The target is the VapC family ribonuclease toxin of a TA system from Steroidobacter.

Target sequence: MKGYLLDVNVLIALAWPNHTEHERVQEWFAKERAKGWATCLVTQLTFIRVSSNATFPYHVSPSVAQRYLSEITSLPDHSFWAEPTYGYAHQAFGRTMPNTSTHLSVTDGYLATLALIHGGRLATLDTQLPRVYDSAVLV

Starting design: DLIEKFEKFKEQFQLFYKFFNRLFSGENSKESVEIFIEMMSEQAKKIGVTEEIVDEFEQLYGKYEKEGLSVEELFKELFKVVSDFVKKKEEEQ

Co-folded model of the target and the binder:
Amino acid sequence: MKGYLLDVNVLIALAWPNHTEHERVQEWFAKERAKGWATCLVTQLTFIRVSSNATFPYHVSPSVAQRYLSEITSLPDHSFWAEPTYGYAHQAFGRTMPNTSTHLSVTDGYLATLALIHGGRLATLDTQLPRVYDSAVLV
Amino acid sequence: DLIEKFEKFKEQFQLFYKFFNRLFSGENSKESVEIFIEMMSEQAKKIGVTEEIVDEFEQLYGKYEKEGLSVEELFKELFKVVSDFVKKKEEEQ
């Protein structure tokens, strides 16, 4: 029922087989996907933005990136994890975000907290996140 | 360097084909086939692999839709188009 919110770095590495971390993420995903996996608005928007950035080696148009994401998220083991009413203003984010120390880590704290709200974990390639958030797991 | 670009495109095609089959458990929907073709077409345009391949991909997709080609047969034919194109460019050099 619970499963994993995929951090954007995991989603990118999974979706683009020519990514340096693809094999690592794909192997993890093959073992863990049956537990359920999720995206949210923030990870979906970031996926499209990164995948369509001209500096991304194999970038595609935003239109193609969106359609690719649509197909990936149509898989039966995927769920969309919405923020609660009020979004980031919800009191759960205030209570579970004591270690969001800089403006640069705000998104990390958001994703870790959103995963917790949905009863799951945040799957990430960032080695620092599990040190800060109990809900984060390293892929 | 043109040959090298085409060989890299062929490798990319194989990587995405294998991944699509694994991700969708070998049951590629019409929509997933369309996206695969569009992605490969955008990559072909970007690295200078020309309209020839894109036109061939579109023709094969039309055959698949119209004539009931299986998804597996379609992917085989798409890969053959890429391989023949690379071979043709090697011969022209």

All structures here are computed models, and the effects on binding are predictions scored from those modelled interfaces, not measurements.

## Mutant 1: Gln12 to Asp

The starting design is the first template, and a mutant replaces it only by scoring higher. This mutant carries one mutation, Gln12 to Asp, in the binder's helix 1. In the template, Gln12 lies against the target's Tyr58.

The mutant scores above the template and takes its place, so Asp12 is carried forward. Asp12 still contacts the target's Tyr58 and now meets Asn18 too, as do the binder's Leu15 and Phe16. A likely reason is that a small, charged side chain sits comfortably beside polar Asn18.

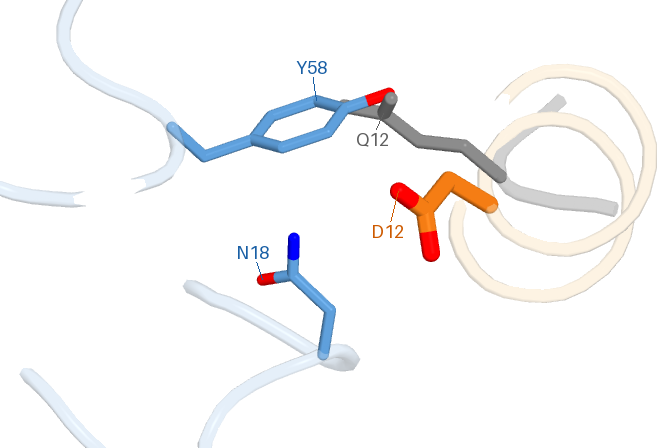
The Gln12 to Asp mutation, with the old side chain in gray, the new one in orange and the target's Asn18 and Tyr58 in blue. Dashes in these pictures mark polar contacts in a single prediction; a bond that most other predictions lack is treated as absent in the text.

## Mutant 2: Phe16 to His and Gln43 to Phe

Two mutations come together here. Phe16, in helix 1, rests on the target's Trp16, Pro17 and Asn18. Gln43, in helix 2, contacts the target's Tyr58 and hydrogen bonds to the backbone of Tyr58 and His59. The first becomes His, the second Phe.

The predicted effect is negative, and the template stays. His16 keeps Trp16 and Pro17 and gains a hydrogen bond to the target's Tyr68, but loses Asn18. Phe43 finds no lasting contact with the target. The loss of the Gln43 hydrogen bonds may contribute, as may the more polar ring at position 16; the pair cannot be separated.

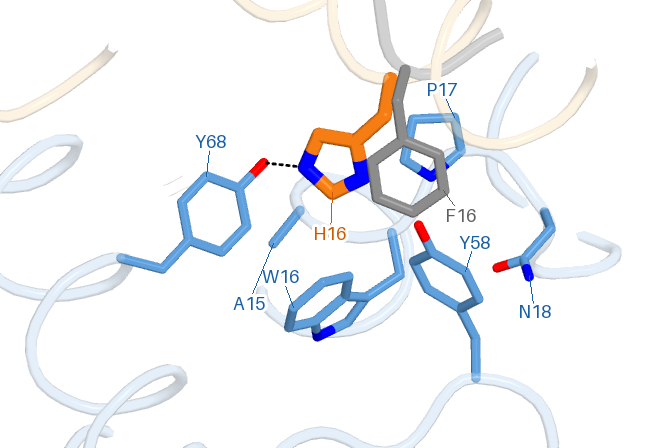
The Phe16 to His mutation, shown with the target's Ala15, Trp16, Pro17, Asn18, Tyr58 and Tyr68.

## Mutant 3: Phe24 to Asn and Gln43 to Leu

Phe24, in helix 1, covers the target's Glu71 and Leu75, and here it becomes Asn. Gln43, with its contact to Tyr58 and its hydrogen bonds to the backbone of Tyr58 and His59, becomes Leu.

By the score, this mutant is inferior to the template, which is kept. Asn24 has only a marginal contact with the target's Leu75, while Leu43 touches Tyr58 and Val60 without any hydrogen bond. A small polar side chain is probably a poor partner for greasy Leu75, although the change at position 43 may share the cost.

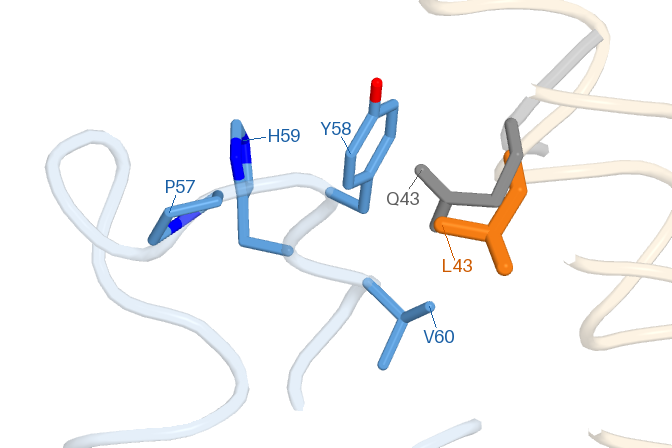
The Gln43 to Leu mutation, shown with the target's Pro57, Tyr58, His59 and Val60.

## Mutant 4: Leu23 to Val and Lys46 to Pro

Leu23 to Val changes a helix 1 residue that sits against the target's Leu75. Lys46 to Pro changes a helix 2 residue that contacts the target's His59 and hydrogen bonds both to it and to its backbone.

The mutant is expected to be a weaker binder, and the template does not change. Val23 retains Leu75, but Pro46 has no lasting contact with the target. The binder's Phe19 and Phe20 also lose contacts, with Ala15 and Tyr68 respectively. Proline cannot replace lysine's hydrogen bonds and tends to disturb a helix, so it is the likelier culprit, though the pair leaves this unproven.

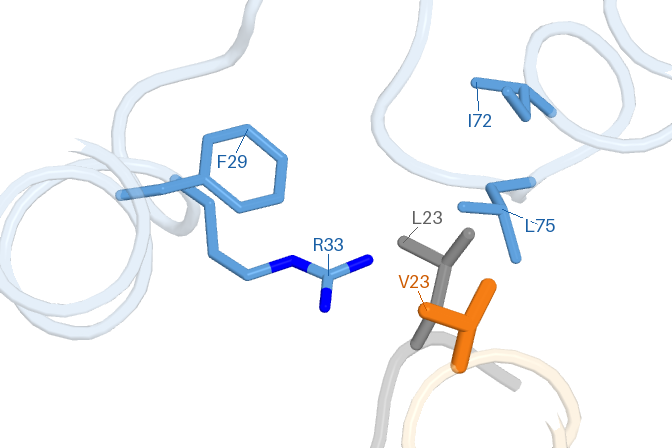
The Leu23 to Val mutation, shown with the target's Phe29, Arg33, Ile72 and Leu75.

## Mutant 5: Asp12 to Met and Glu38 to Tyr

Asp12, which touches the target's Asn18 and Tyr58, becomes Met. In helix 2, Glu38 forms a salt bridge with the target's Arg67, and it becomes Tyr.

This combination is computed to be unfavorable, so Asp12 and Glu38 remain in the template. Met12 holds on to Tyr58 but not Asn18. Tyr38 leans on the target's Val64 instead of pairing with Arg67. Losing a negative charge opposite a positive one is a plausible cause, but Met12 could contribute as well.

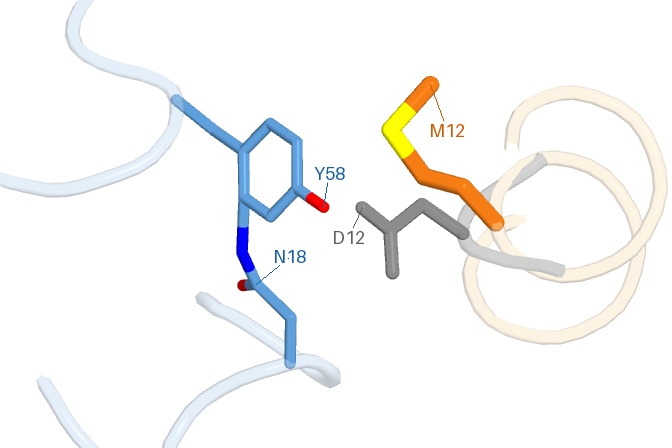
The Asp12 to Met mutation, shown with the target's Asn18 and Tyr58.

## Mutant 6: Glu34 to Leu and Glu42 to Gln

Both mutations remove a negative charge from helix 2. Glu34, which becomes Leu, forms a salt bridge with the target's Arg67. Glu42, which becomes Gln, contacts the target's Val60 and hydrogen bonds to Ser61 and to its backbone.

The mutant is superior by the score and becomes the new template, with Leu34 and Gln42 both carried forward. Gln42 keeps every contact Glu42 had, as expected of a similar-sized side chain that can still hydrogen bond. Leu34 has little hold on Arg67, and the binder's Met39 gains Val60. These contacts do not fully explain the improvement, nor do they show which mutation matters more.

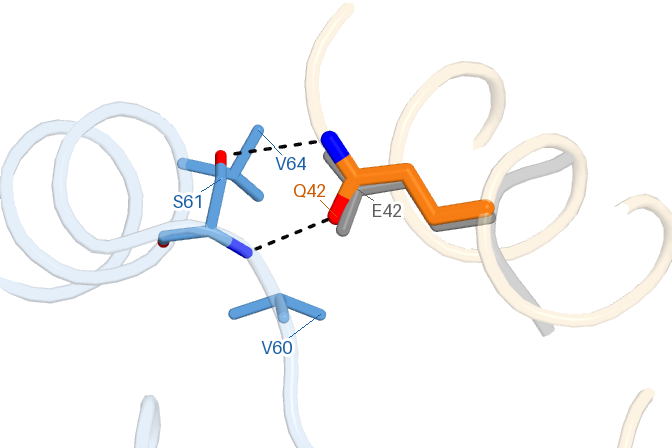
The Glu42 to Gln mutation, shown with the target's Val60, Ser61 and Val64.

## Mutant 7: Lys8 to Ile

A single mutation turns Lys8, near the start of helix 1, into Ile. In the current template, Lys8 has no steady contact with the target.

The mutant scores below the template, which stands. Ile8 does not reach the target either, and the one recorded change is elsewhere: the binder's Ser32 no longer touches the target's Glu71. The contacts do not explain why this position matters.

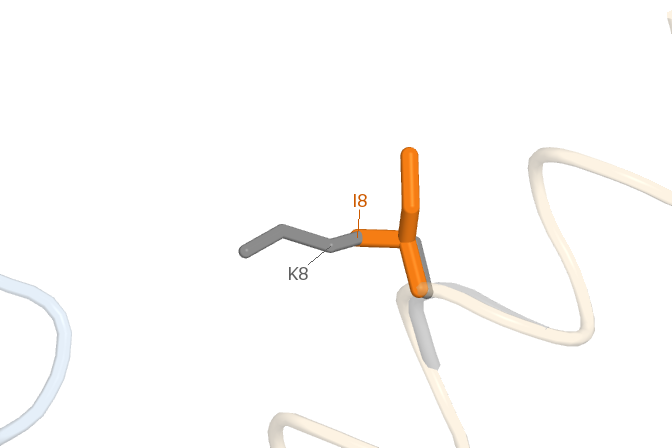
The Lys8 to Ile mutation, with no target residue close enough to be drawn.

## Mutant 8: Phe16 to Met and Gln43 to Asp

Phe16 now touches the target's Trp16, Pro17, Asn18 and Tyr58, and it becomes Met. Gln43, which contacts Tyr58 and hydrogen bonds to the backbone of His59, becomes Asp.

The predicted effect is strongly negative, and neither mutation is kept. Met16 reaches only Trp16 and Pro17. Asp43 still meets Tyr58 but has lost the hydrogen bond, perhaps because its side chain is shorter than glutamine's. The missing aromatic ring at position 16 may also count, and the two effects remain entangled.

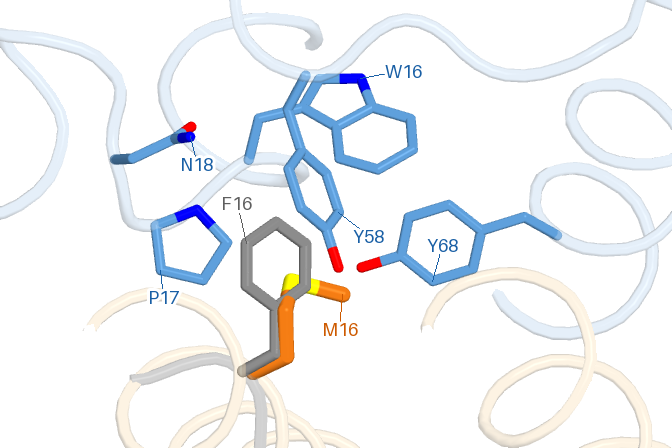
The Phe16 to Met mutation, shown with the target's Trp16, Pro17, Asn18, Tyr58 and Tyr68.

## Mutant 9: Arg22 to Ser and Gln43 to Leu

Arg22, in helix 1, lies along the target's Gln26, and Ser takes its place. Leu again replaces Gln43, which has its contact with Tyr58 and its hydrogen bond to the backbone of His59.

Against the template, this mutant is computed to be unfavorable, so Arg22 and Gln43 stay. Ser22 is left with a faint contact to Gln26, as might be expected of so short a side chain. Leu43 keeps Tyr58 but cannot make the hydrogen bond. Either loss could matter.

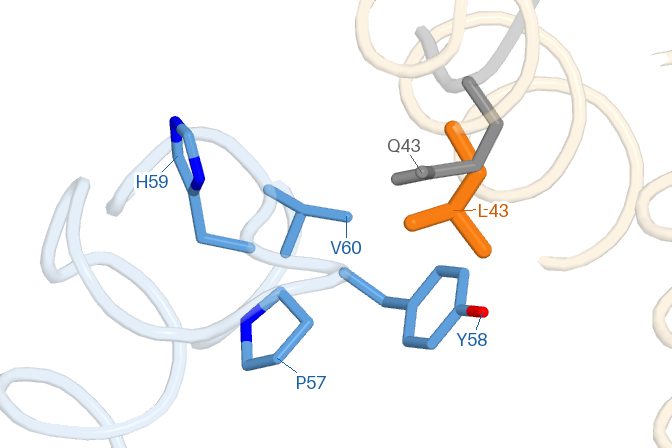
The Gln43 to Leu mutation, shown with the target's Pro57, Tyr58, His59 and Val60.

## Mutant 10: Glu38 to Ala

Here Glu38 is changed alone, to Ala. It forms a salt bridge with the target's Arg67.

The mutant scores far below the template, and Glu38 is retained. Ala38 touches the target's Val64 but has no charge to offer Arg67, and the binder's Gln42 loses a hydrogen bond to Ser61. With no second mutation to share the blame, the lost salt bridge is the most likely reason.

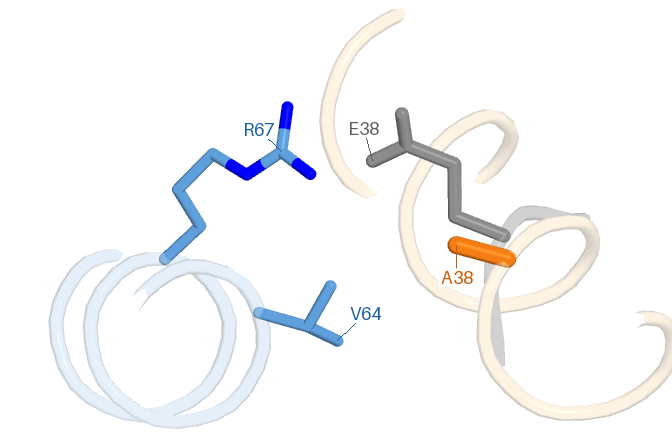
The Glu38 to Ala mutation, shown with the target's Val64 and Arg67.

## Mutant 11: Gln43 to Phe

Gln43 to Phe is tested alone. The glutamine touches the target's Tyr58 and hydrogen bonds to the backbone of His59.

The mutant is predicted to be roughly level with the template, which is kept with Gln43 in place. Phe43 covers both Tyr58 and Val60 on the target but makes no hydrogen bond. The extra hydrophobic contact probably offsets the lost polar one.

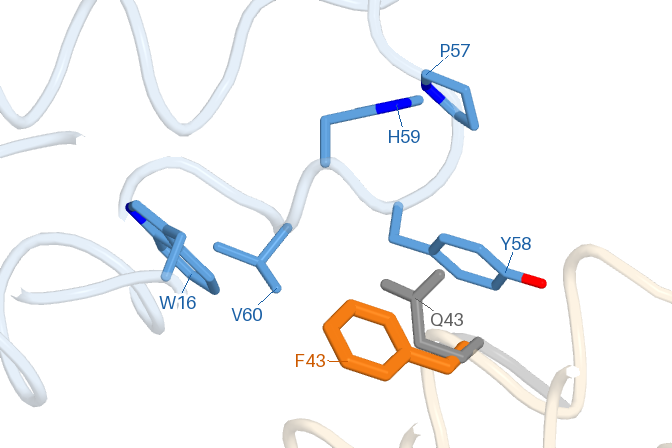
The Gln43 to Phe mutation, shown with the target's Trp16, Pro57, Tyr58, His59 and Val60.

## Mutant 12: Leu23 to Ile and Ser32 to Thr

Two conservative mutations are paired. Leu23, against the target's Leu75, becomes Ile; Ser32, in helix 2 and touching the target's Glu71, becomes Thr.

This mutant is expected to be a stronger binder than the template and replaces it, so Ile23 and Thr32 are carried forward. Ile23 keeps Leu75 and adds the target's Phe29, while Thr32 stays on Glu71. The binder's Lys46 also gains a hydrogen bond to the backbone of Pro57. The added hydrophobic contact at position 23 is a reasonable explanation, but Thr32 may help too.

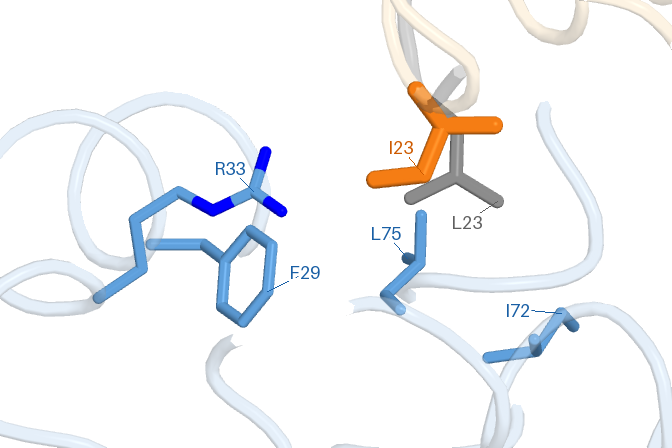
The Leu23 to Ile mutation, shown with the target's Phe29, Arg33, Ile72 and Leu75.

## Mutant 13: Gln43 to Phe and Lys76 to Glu

Phe replaces Gln43, which contacts Tyr58 and hydrogen bonds to the backbone of His59. The second mutation, Lys76 to Glu, reverses a charge in helix 4, where the lysine has no steady contact with the target.

The mutant falls far below the template in score, and the template is unchanged. Phe43 meets Tyr58 and Val60, and Glu76 stays away from the target. The binder's Leu15 loses Asn18, and Ile35 loses Glu71. Because Phe43 alone was about neutral in the previous template, suspicion falls on Glu76, but the contacts do not show how it would act.

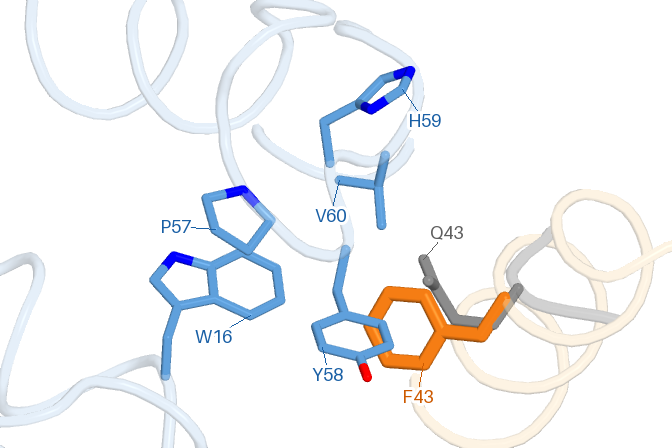
The Gln43 to Phe mutation, shown with the target's Trp16, Pro57, Tyr58, His59 and Val60.

## Mutant 14: Gln43 to Phe and Ile47 to Leu

The same change at Gln43, a residue held by Tyr58 and the backbone of His59, is joined by Ile47 to Leu in helix 2. Ile47 has no steady contact with the target.

The predicted effect is again strongly negative, and both original residues stay. Phe43 touches only Tyr58, and Leu47 does not contact the target. The binder's Lys46 no longer rests on His59, and Thr32 leaves Glu71. These losses seem too modest to account for the size of the drop.

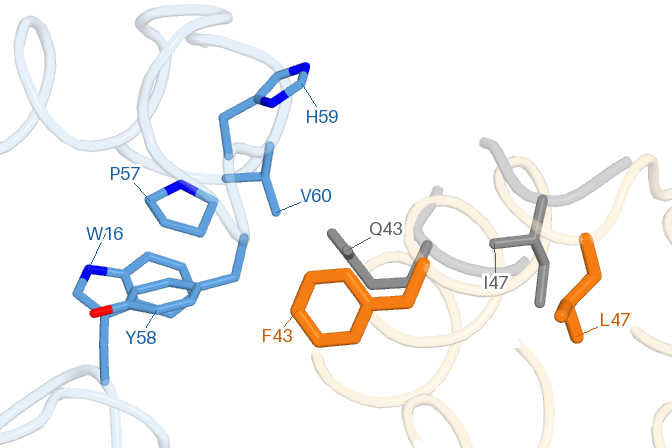
The Gln43 to Phe and Ile47 to Leu mutations, shown with the target's Trp16, Pro57, Tyr58, His59 and Val60.

## Mutant 15: Ile35 to Val and Gln43 to Phe

Ile35, in helix 2, contacts the target's Arg67, Tyr68 and Glu71, and it becomes Val. Gln43, with its Tyr58 contact and its hydrogen bond to the backbone of His59, becomes Phe.

By the score, the pair is inferior, and Ile35 remains in the template. Val35 keeps Arg67 and Tyr68 but misses Glu71, which fits its smaller size. Phe43 spreads over the target's Trp16, Tyr58 and Val60, yet this does not rescue the mutant.

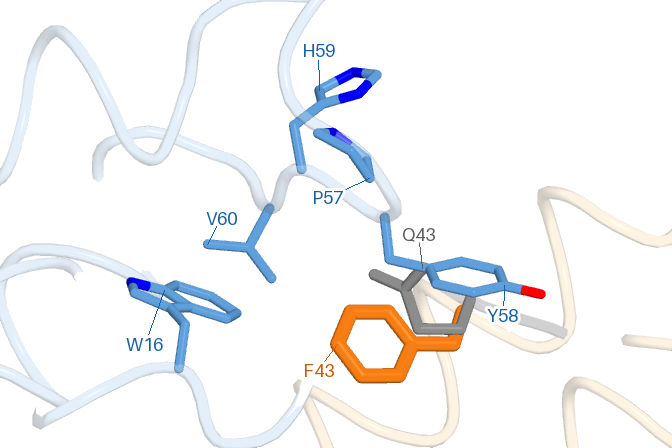
The Gln43 to Phe mutation, shown with the target's Trp16, Pro57, Tyr58, His59 and Val60.

## Mutant 16: Leu15 to Lys and Gln43 to Phe

Leu15, in helix 1, sits against the target's Asn18, and it becomes Lys. Phe once more replaces Gln43 and its links to Tyr58 and the backbone of His59.

The mutant is expected to be a weaker binder, leaving the template as it was. Phe43 again covers Trp16, Tyr58 and Val60, but Lys15 only grazes the target's Pro17 and Asn18. A long, charged side chain probably settles less well here than leucine, though the pairing leaves some doubt.

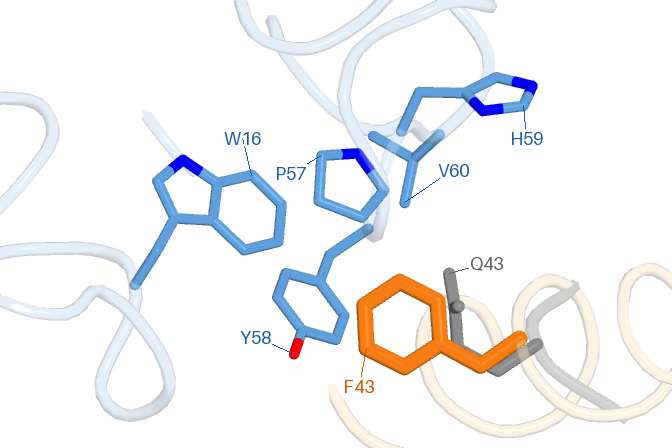
The Gln43 to Phe mutation, shown with the target's Trp16, Pro57, Tyr58, His59 and Val60.

## Mutant 17: Phe19 to Glu

A single mutation puts Glu in place of Phe19. This helix 1 residue contacts the target's Leu14, Ala15, Pro17 and His22.

The mutant scores far below the template, and Phe19 is kept. The model no longer places the binder reliably, so no new contacts can be read. A negative charge is probably ill suited to a largely hydrophobic site that phenylalanine fills.

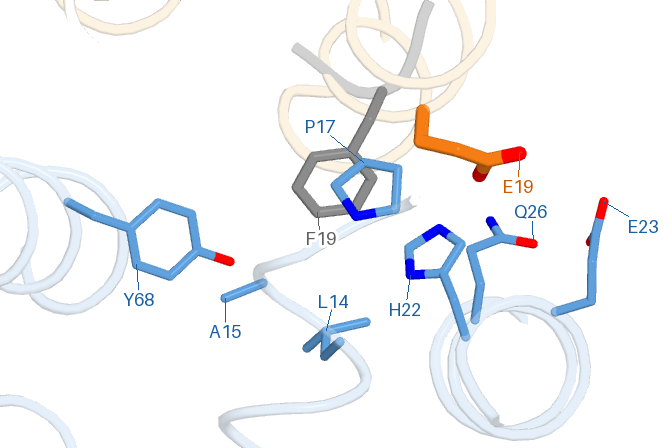
The Phe19 to Glu mutation, shown with the target's Leu14, Ala15, Pro17, His22, Glu23, Gln26 and Tyr68.

## Mutant 18: Lys8 to Ile and Ile35 to Val

In the current template, Lys8 hydrogen bonds to the target's Tyr58, and it becomes Ile. Ile35, on Arg67, Tyr68 and Glu71, becomes Val.

The combination is computed to be highly unfavorable, and the template stands. Ile8 cannot hydrogen bond through its side chain and makes no steady contact. Val35 again loses Glu71. The binder's Glu31 also loses its salt bridge with Arg67. Several contacts disappear together, so no single cause can be named.

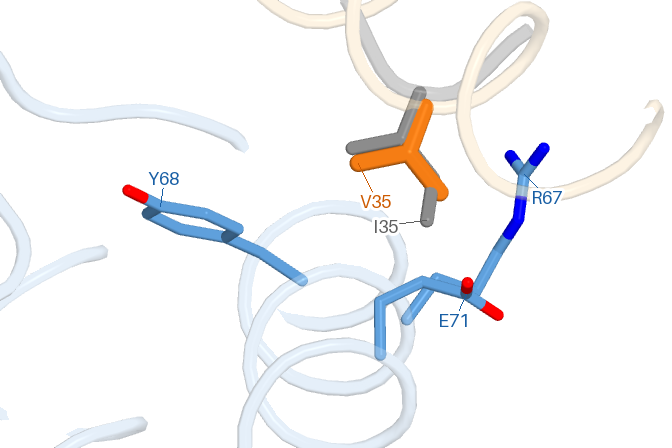
The Ile35 to Val mutation, shown with the target's Arg67, Tyr68 and Glu71.

## Final design

The best design is the template set by mutant 12. It differs from the starting design by Asp12, Ile23, Thr32, Leu34 and Gln42, and it is predicted to be a far stronger binder.

Final design: DLIEKFEKFKEDFQLFYKFFNRIFSGENSKETVLIFIEMMSQQAKKIGVTEEIVDEFEQLYGKYEKEGLSVEELFKELFKVVSDFVKKKEEEQ

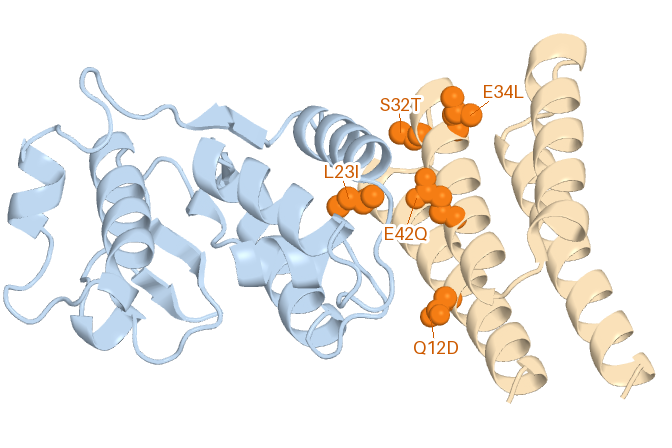
The whole final complex, with the target in pale blue, the binder in pale orange and the side chains that differ from the start as orange spheres.

## What this target wants from a binder

The predictions favor a helix 1 that presents hydrophobic side chains to the target. Phe19 is the clearest case: it fills the site around Leu14, Ala15, Pro17 and His22, and Glu there is strongly disfavored. Phe16, on Trp16 and Pro17, and Phe24, on Leu75, also appear best left aromatic, though their replacements were only tested in pairs. Position 23 suits a branched hydrophobic residue that reaches Phe29 and Leu75; Ile came with a gain and Val with a loss, each beside another mutation. At the edge, Asp12 is favored over Gln near Asn18 and Tyr58.

Helix 2 needs more polar chemistry. Glu38 should keep its negative charge for the target's Arg67, since Ala alone is costly. Gln42 maintains the hydrogen bonds to Ser61, and Lys46 those to the backbone of the 57–59 loop. Position 43 is more tolerant: Phe alone is about as good as Gln, whereas Leu and Asp appear only in losing pairs. Ile35 seems preferable to the shorter Val.

The predictions advise against charge in the hydrophobic helix 1 sites, against proline at position 46, and against assuming that residues without contacts are free to change. Lys8 to Ile scores lower even alone, and the pairs containing Lys76 to Glu or Ile47 to Leu fall sharply for reasons the contacts do not reveal.